Researcher: The target is a YdhG-like domain-containing protein from Hyphomonadaceae: MSKAALAAPTVEAAFDAFPPPARAYLLQLRGLILTTAQETQGVGPLTETLKWGEPAYLTAATKSGTTIRLGWKPAAPNTAQLLVHCSTTLVNDWRERYADKLAFSGTRAIDLDITAPLPRAELAHCIAMALTYHARKPAK

The starting binder is a nanobody, numbered sequentially along its chain: DVQLQESGGGLVQAGGSLRLSCAASGSLSSFGFVGWWRQAPGKEREFVARIDREGDIYLADSVKGRFTISIDSAENTLALQMNRLKPEDTAVYYCFAINEKVYWGQGTQVTVSS

In silico complex, binder last:
Amino acid sequence: MSKAALAAPTVEAAFDAFPPPARAYLLQLRGLILTTAQETQGVGPLTETLKWGEPAYLTAATKSGTTIRLGWKPAAPNTAQLLVHCSTTLVNDWRERYADKLAFSGTRAIDLDITAPLPRAELAHCIAMALTYHARKPAK
Amino acid sequence: DVQLQESGGGLVQAGGSLRLSCAASGSLSSFGFVGWWRQAPGKEREFVARIDREGDIYLADSVKGRFTISIDSAENTLALQMNRLKPEDTAVYYCFAINEKVYWGQGTQVTVSS
């Protein structure tokens, strides 16, 4: 009832602060992140939280990967972003595989057109690479 | 914990203006977002406006062109300037700040008479 504003200190509030088309798209991307984590060996349960007010997905239990964040900026209203830490090699690794199918910004982001279908197969692979980023360091 | 307190609400005629302020016990610049939500009687709360820490502003379509959001860093206050008010803007207005948690104020009533 009227205490809903005080009782919503959650990731839901962050999603509700995106414009409706971006919110719908980012919720699909959230679903893909969660599904990919379940289907990828060694990732374990994700921690869903906020980093600087943006939805963020951490492999806190296993520490197998790097944090994924979801973003949107008013300056590019039809673009949603999947963000990773700029110190990783992920965007460069992703670009080598998917330059003809996905768009990227610098070393931090996949740029996604919210007016087009979510590219599920390509994104699932990119997400799995992020969620196993530290675990994929072979000893040899 | 961060405490947020809104002020500046009241009764105004349609077409009029009001300025809301939100005082914070901690630095507003330390949050990912700060902004305003509102809730009319019997309705779900509605996003109004936000500023992120890079200064990027997002306004809901229903208030774009009429409302302006700003931060006064020296006074550590968040402001919402509301112009050309309509009866549909009648609501309790809540200040919010968000980083890893969401902090809400207690709300201030804005009533726009026709």

How does it sit?

Modeller: All structures and binding outcomes here are computed, with no experimental support. In CDR2, binder D52, E54 and D56 form salt bridges with target K73, while R53 lies against target W52 and Y58 against target P19 and W72. CDR1's F33 rests on target G53 and E54, and framework W37 and F47 cover target D16 and A17 in a helix. In CDR3, I98 meets target A14, L50 and G53, N99 hydrogen-bonds to the backbone of target W52 and G53, and E100 pairs with target K51.

Researcher: Do the binder replacements D52T and R53S together strengthen its hold?

Modeller: No, predicted binding gets much weaker. Binder D52 paired with target K73 and R53 leaned on target W52, whereas the mutant has no reliable pose. Both charges go at once, so neither replacement can be singled out.

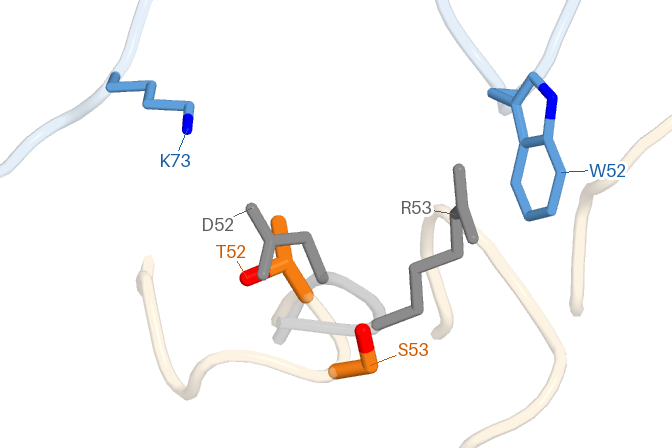
Binder D52T and R53S near target W52 and K73, with old side chains gray, new ones orange and target residues blue. Dashes in these pictures mark polar contacts in a single prediction; only those that persist from model to model count as bonds in the text.

Researcher: Is the D52A mutant predicted to bind more strongly?

Modeller: No, it appears to bind far more weakly. Alanine cannot form the salt bridge to target K73, and no dependable pose emerges. That suggests this acid matters even with other acids nearby.

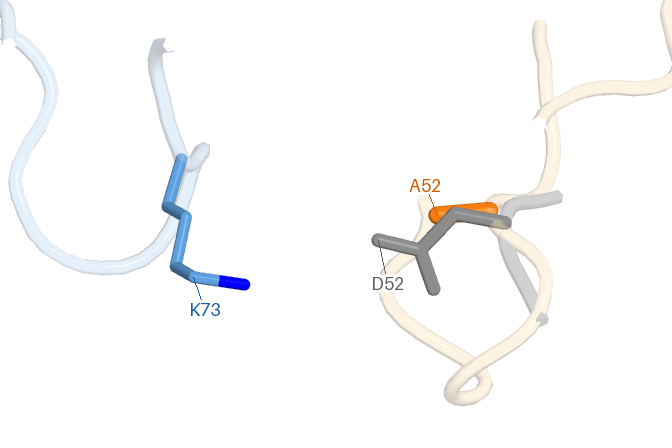
Binder D52A beside target K73.

Researcher: Say we engineered G32N into CDR1. Gain, loss, or no real change?

Modeller: A large predicted loss. Binder G32 only grazes target W52 and G53, yet with asparagine the placement becomes uncertain. There may be no room for a side chain, or the loop may need glycine's flexibility.

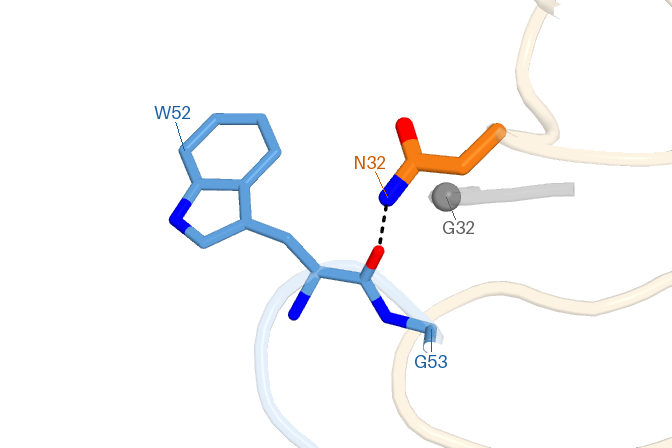
Binder G32N beside target W52 and G53.

Researcher: Does Y58H tighten the binder's grip?

Modeller: No, modelled binding weakens. Histidine keeps the tyrosine's contacts with target P19 and W72 and adds P74, so lost partners are not the explanation. A smaller, more polar ring may suit this hydrophobic patch less well.

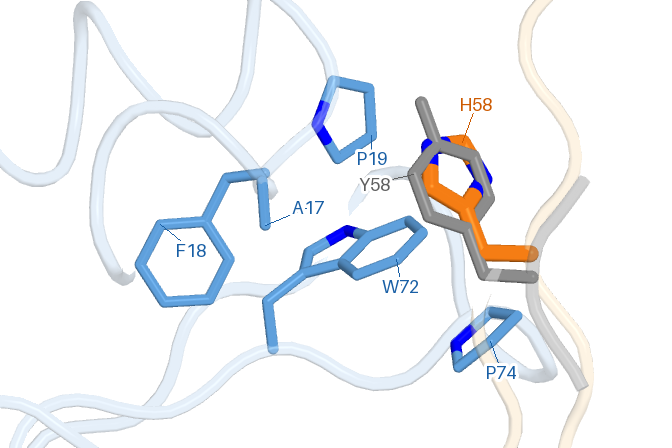
Binder Y58H among target A17, F18, P19, W72 and P74.

Researcher: Is R53G expected to bind more strongly?

Modeller: No, more weakly in the prediction. The binder's arginine lay against target W52, and glycine makes no lasting contact. A long, positively charged side chain is a natural partner for tryptophan, which probably explains the cost.

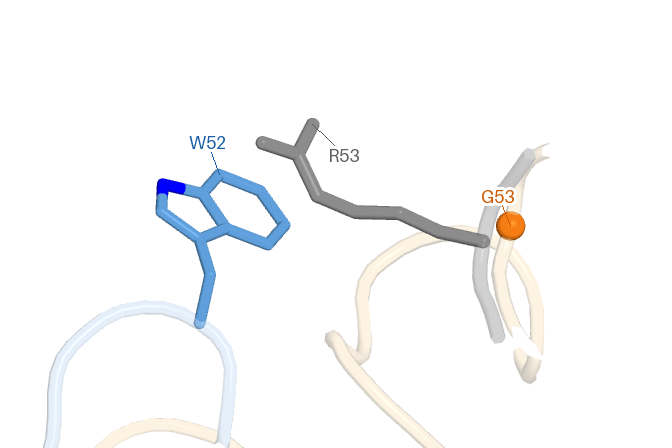
Binder R53G beside target W52.

Researcher: Suppose we put in F33M. Gain, loss, or no real change?

Modeller: A heavy predicted loss. Binder F33 sat against target G53 and E54, and the methionine mutant finds no convincing pose. Glycine leaves backbone exposed, which a flat ring may cover better than a flexible chain.

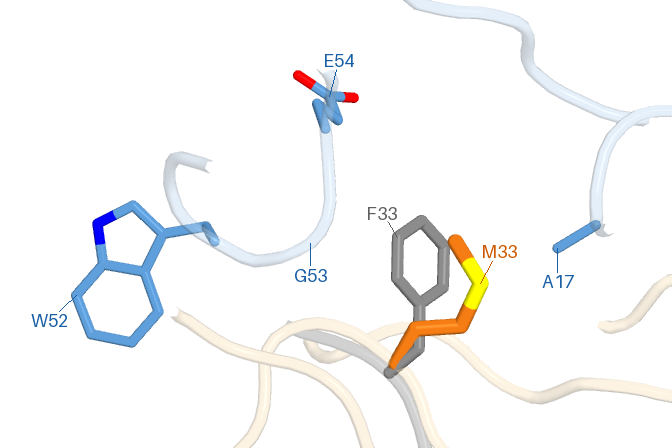
Binder F33M near target A17, W52, G53 and E54.

Researcher: Does V102M in CDR3 strengthen the hold?

Modeller: Yes, it strengthens predicted binding. Valine only brushed target T10 and A13, while methionine settles against A13, plausibly because its longer nonpolar chain reaches the helix. This becomes the best design so far.

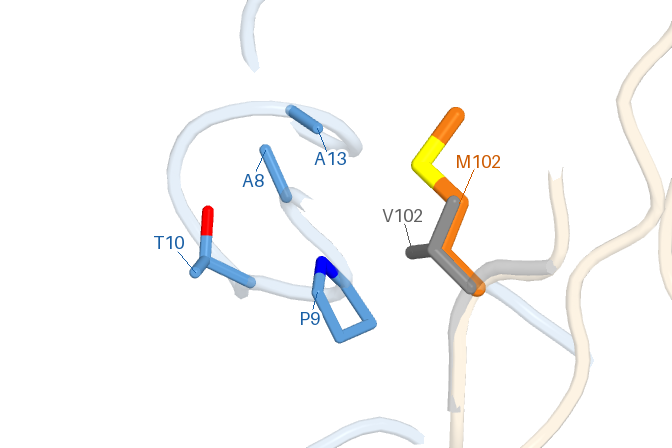
Binder V102M near target A8, P9, T10 and A13.

Researcher: With M102 in place, is N99G predicted to bind more strongly?

Modeller: No, it appears weaker. Glycine keeps the backbone hydrogen bond to target G53, but gives up the asparagine's packing on target W52 and its hydrogen bond to that residue's backbone. The side chain seems to help secure this loop.

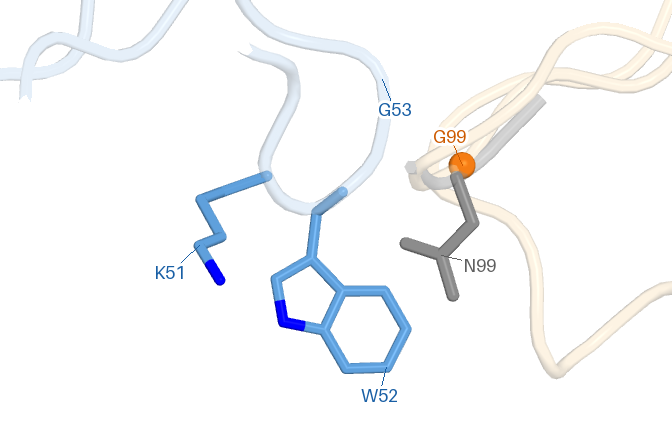
Binder N99G near target K51, W52 and G53.

Researcher: Say we introduced E100W. Gain, loss, or no real change?

Modeller: A large predicted loss. In the best design so far, binder E100 only skims target L50 and K51, and tryptophan skims just L50. Such light contacts hardly explain the drop, though the bulky ring may fit poorly beside this strand.

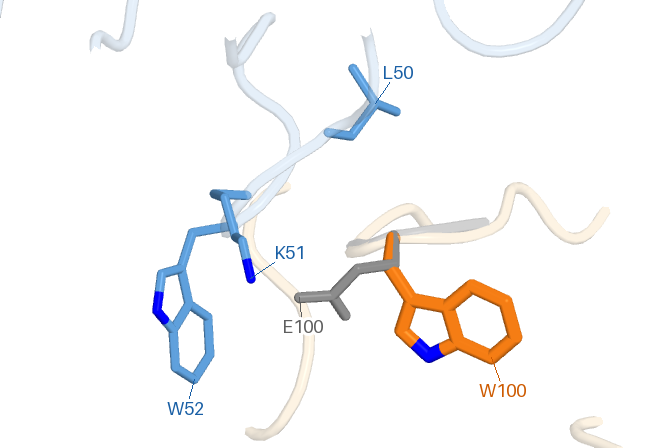
Binder E100W near target L50, K51 and W52.

Researcher: Do I57Q and M102I together strengthen binding?

Modeller: Yes, in the prediction. Binder position 57 just grazes target P74 either way, while position 102 shifts from target A13 to T10. Binder W37 gains target A13 and Y58 gains target A17, though N99 loses its hydrogen bond to target W52's backbone. The binder may sit more snugly on the helix, but neither replacement can take the credit alone. Both carry forward.

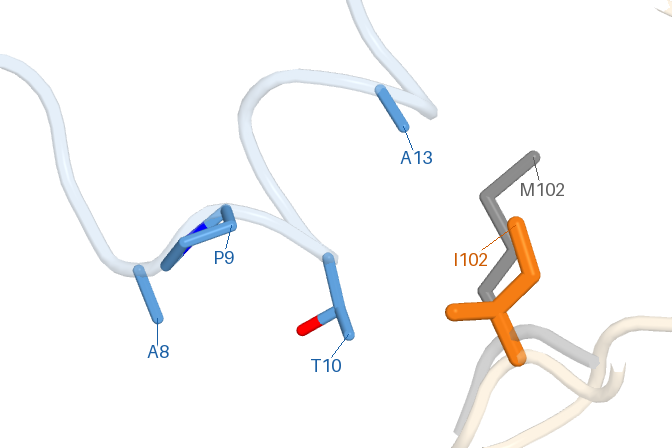
Binder M102I near target A8, P9, T10 and A13.

Researcher: On that background, is N99G predicted to bind more strongly?

Modeller: No, it appears far weaker. The backbone bond to target G53 survives, but packing on target W52 goes. Binder W37 also loses target A13, and Y58 loses target A17 and F18. The hydrogen bond to target W52 was already absent, so asparagine's packing probably helps position the wider interface.

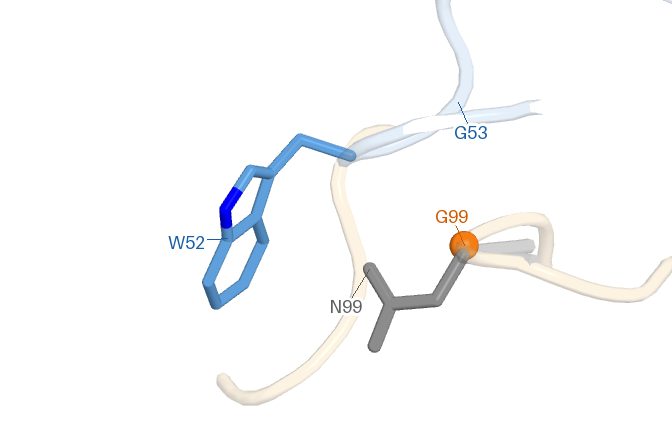
Binder N99G beside target W52 and G53.

Researcher: Say we combined R50Y and E54L in the binder. Gain, loss, or no real change?

Modeller: A steep predicted loss. Binder R50 lightly touched target A17, F18 and W72, and binder E54 paired with target K73. The mutant cannot be placed reliably. Losing the salt bridge could be responsible, but so could the new ring.

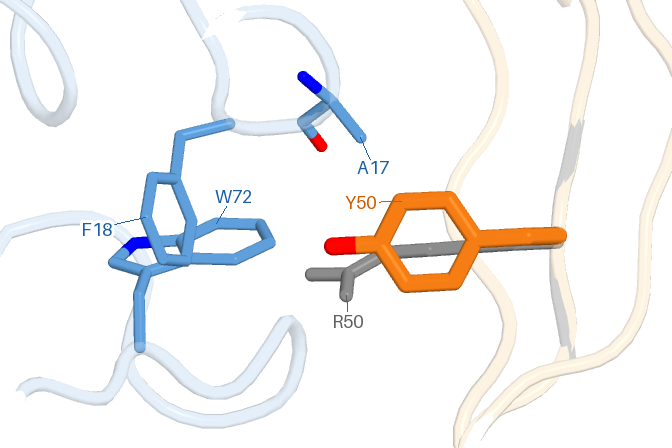
Binder R50Y, overlaid on the earlier design's pose, near target A17, F18 and W72.

Researcher: Does I98S strengthen the binder's hold?

Modeller: Yes, modelled binding strengthens. Isoleucine pressed on target L50 and G53, whereas serine merely brushes target W52 and G53. Binder I102 now reaches target L50, so the smaller residue may let CDR3 settle differently. This is now the best design so far.

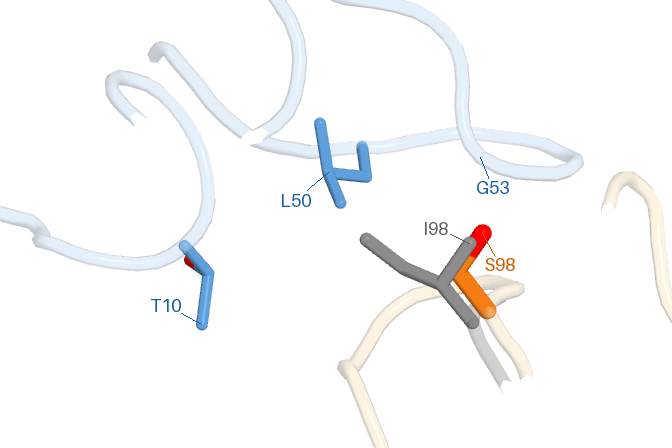
Binder I98S near target T10, L50 and G53.

Researcher: Is E100T then predicted to bind more strongly?

Modeller: No, it appears comparable. Binder E100 here rests against target K51, while threonine only grazes target T49 and L50. Neither that contact nor the negative charge seems essential. E100 stays.

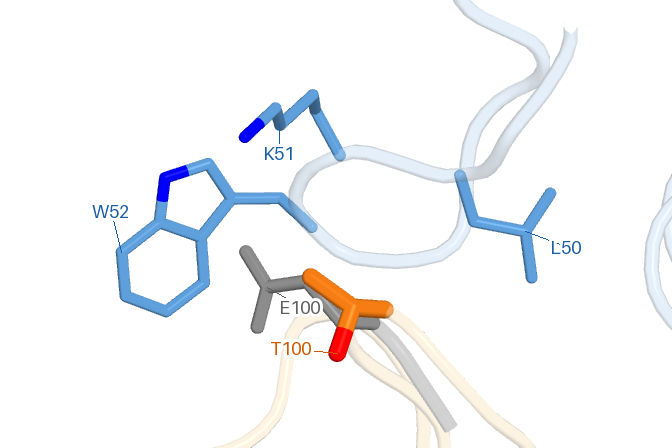
Binder E100T near target L50, K51 and W52.

Researcher: Suppose we paired Y58F with S98L. Gain, loss, or no real change?

Modeller: A large predicted loss. Binder Y58 lay on target F18, P19 and W72, and S98 lightly met target W52 and G53. The mutant has no trustworthy pose. The missing hydroxyl, the renewed bulk at 98, or both could be responsible.

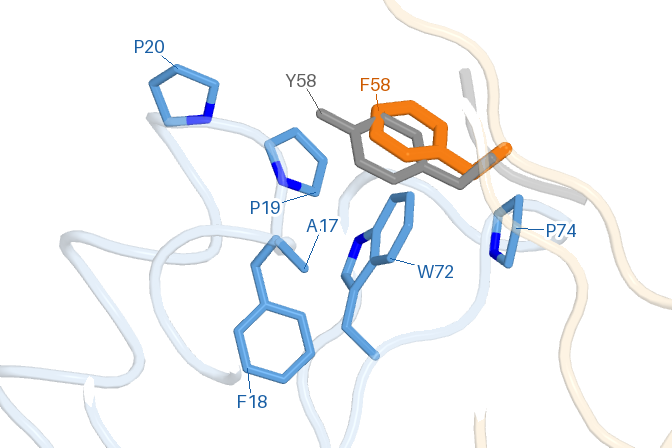
Binder Y58F among target A17, F18, P19, P20, W72 and P74.

Researcher: Does E100L strengthen the hold?

Modeller: No, predicted binding gets weaker. Leucine rests on target K51 as glutamate did. Binder N99 regains its hydrogen bond to target W52's backbone, but binder R50 loses one to target A17's backbone. Given the threonine and tryptophan results, this position may prefer polar side chains to large hydrophobic ones.

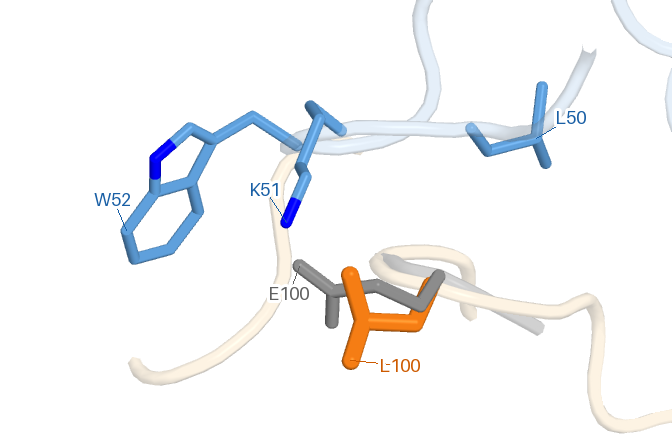
Binder E100L near target L50, K51 and W52.

Researcher: Is the D52W mutant predicted to bind more strongly?

Modeller: No, it appears far weaker. The new tryptophan lies against target W72, K73 and P74, but the salt bridge is gone. Binder F33 also loses target E54, R50 its hydrogen bond to target A17, and Y58 its contact with target F18. As with alanine, the missing charge is a likely cause, and added packing does not compensate.

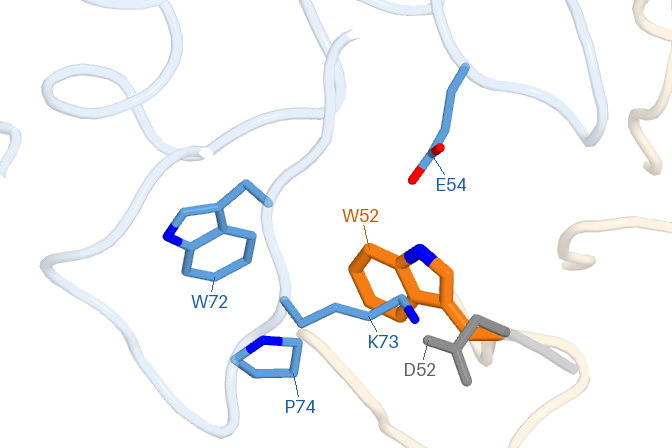
Binder D52W near target E54, W72, K73 and P74.

Researcher: Which design comes out best overall?

Modeller: The one with I57Q, I98S and V102I relative to the start. Its modelled interface is confident, and its predicted binding is far better.

Its sequence is: DVQLQESGGGLVQAGGSLRLSCAASGSLSSFGFVGWWRQAPGKEREFVARIDREGDQYLADSVKGRFTISIDSAENTLALQMNRLKPEDTAVYYCFASNEKIYWGQGTQVTVSS

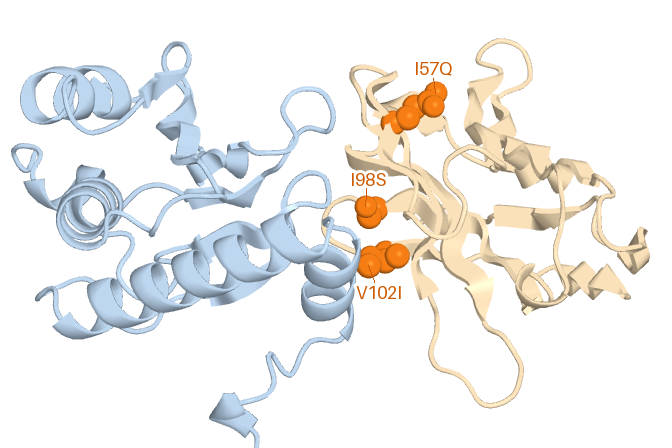
The final complex, with the target pale blue, the binder pale orange and side chains that differ from the start as orange spheres.

Researcher: What does this target want from a binder?

Modeller: The predictions favor acids facing target K73, with the clearest evidence for binder D52. Binder E54 shares that lysine but was never replaced alone. Around the target's W52 and G53 loop, they favor binder R53 and N99 against the tryptophan, the flat ring of F33, and glycine at 32. Binder Y58 suits the hydrophobic patch of target F18, P19 and W72.

Along the target helix, binder W37 and F47 cover A13 and A17, and R50 hydrogen-bonds to A17's backbone. In CDR3, the predictions favor a small serine at 98, a nonpolar side chain such as isoleucine at 102 reaching target T10 and L50, and glutamate or threonine at 100.

They argue against removing the charge at binder 52, cutting 53 or 99 back to glycine, or putting asparagine at 32, methionine at 33, histidine at 58 or a large hydrophobic residue at 100.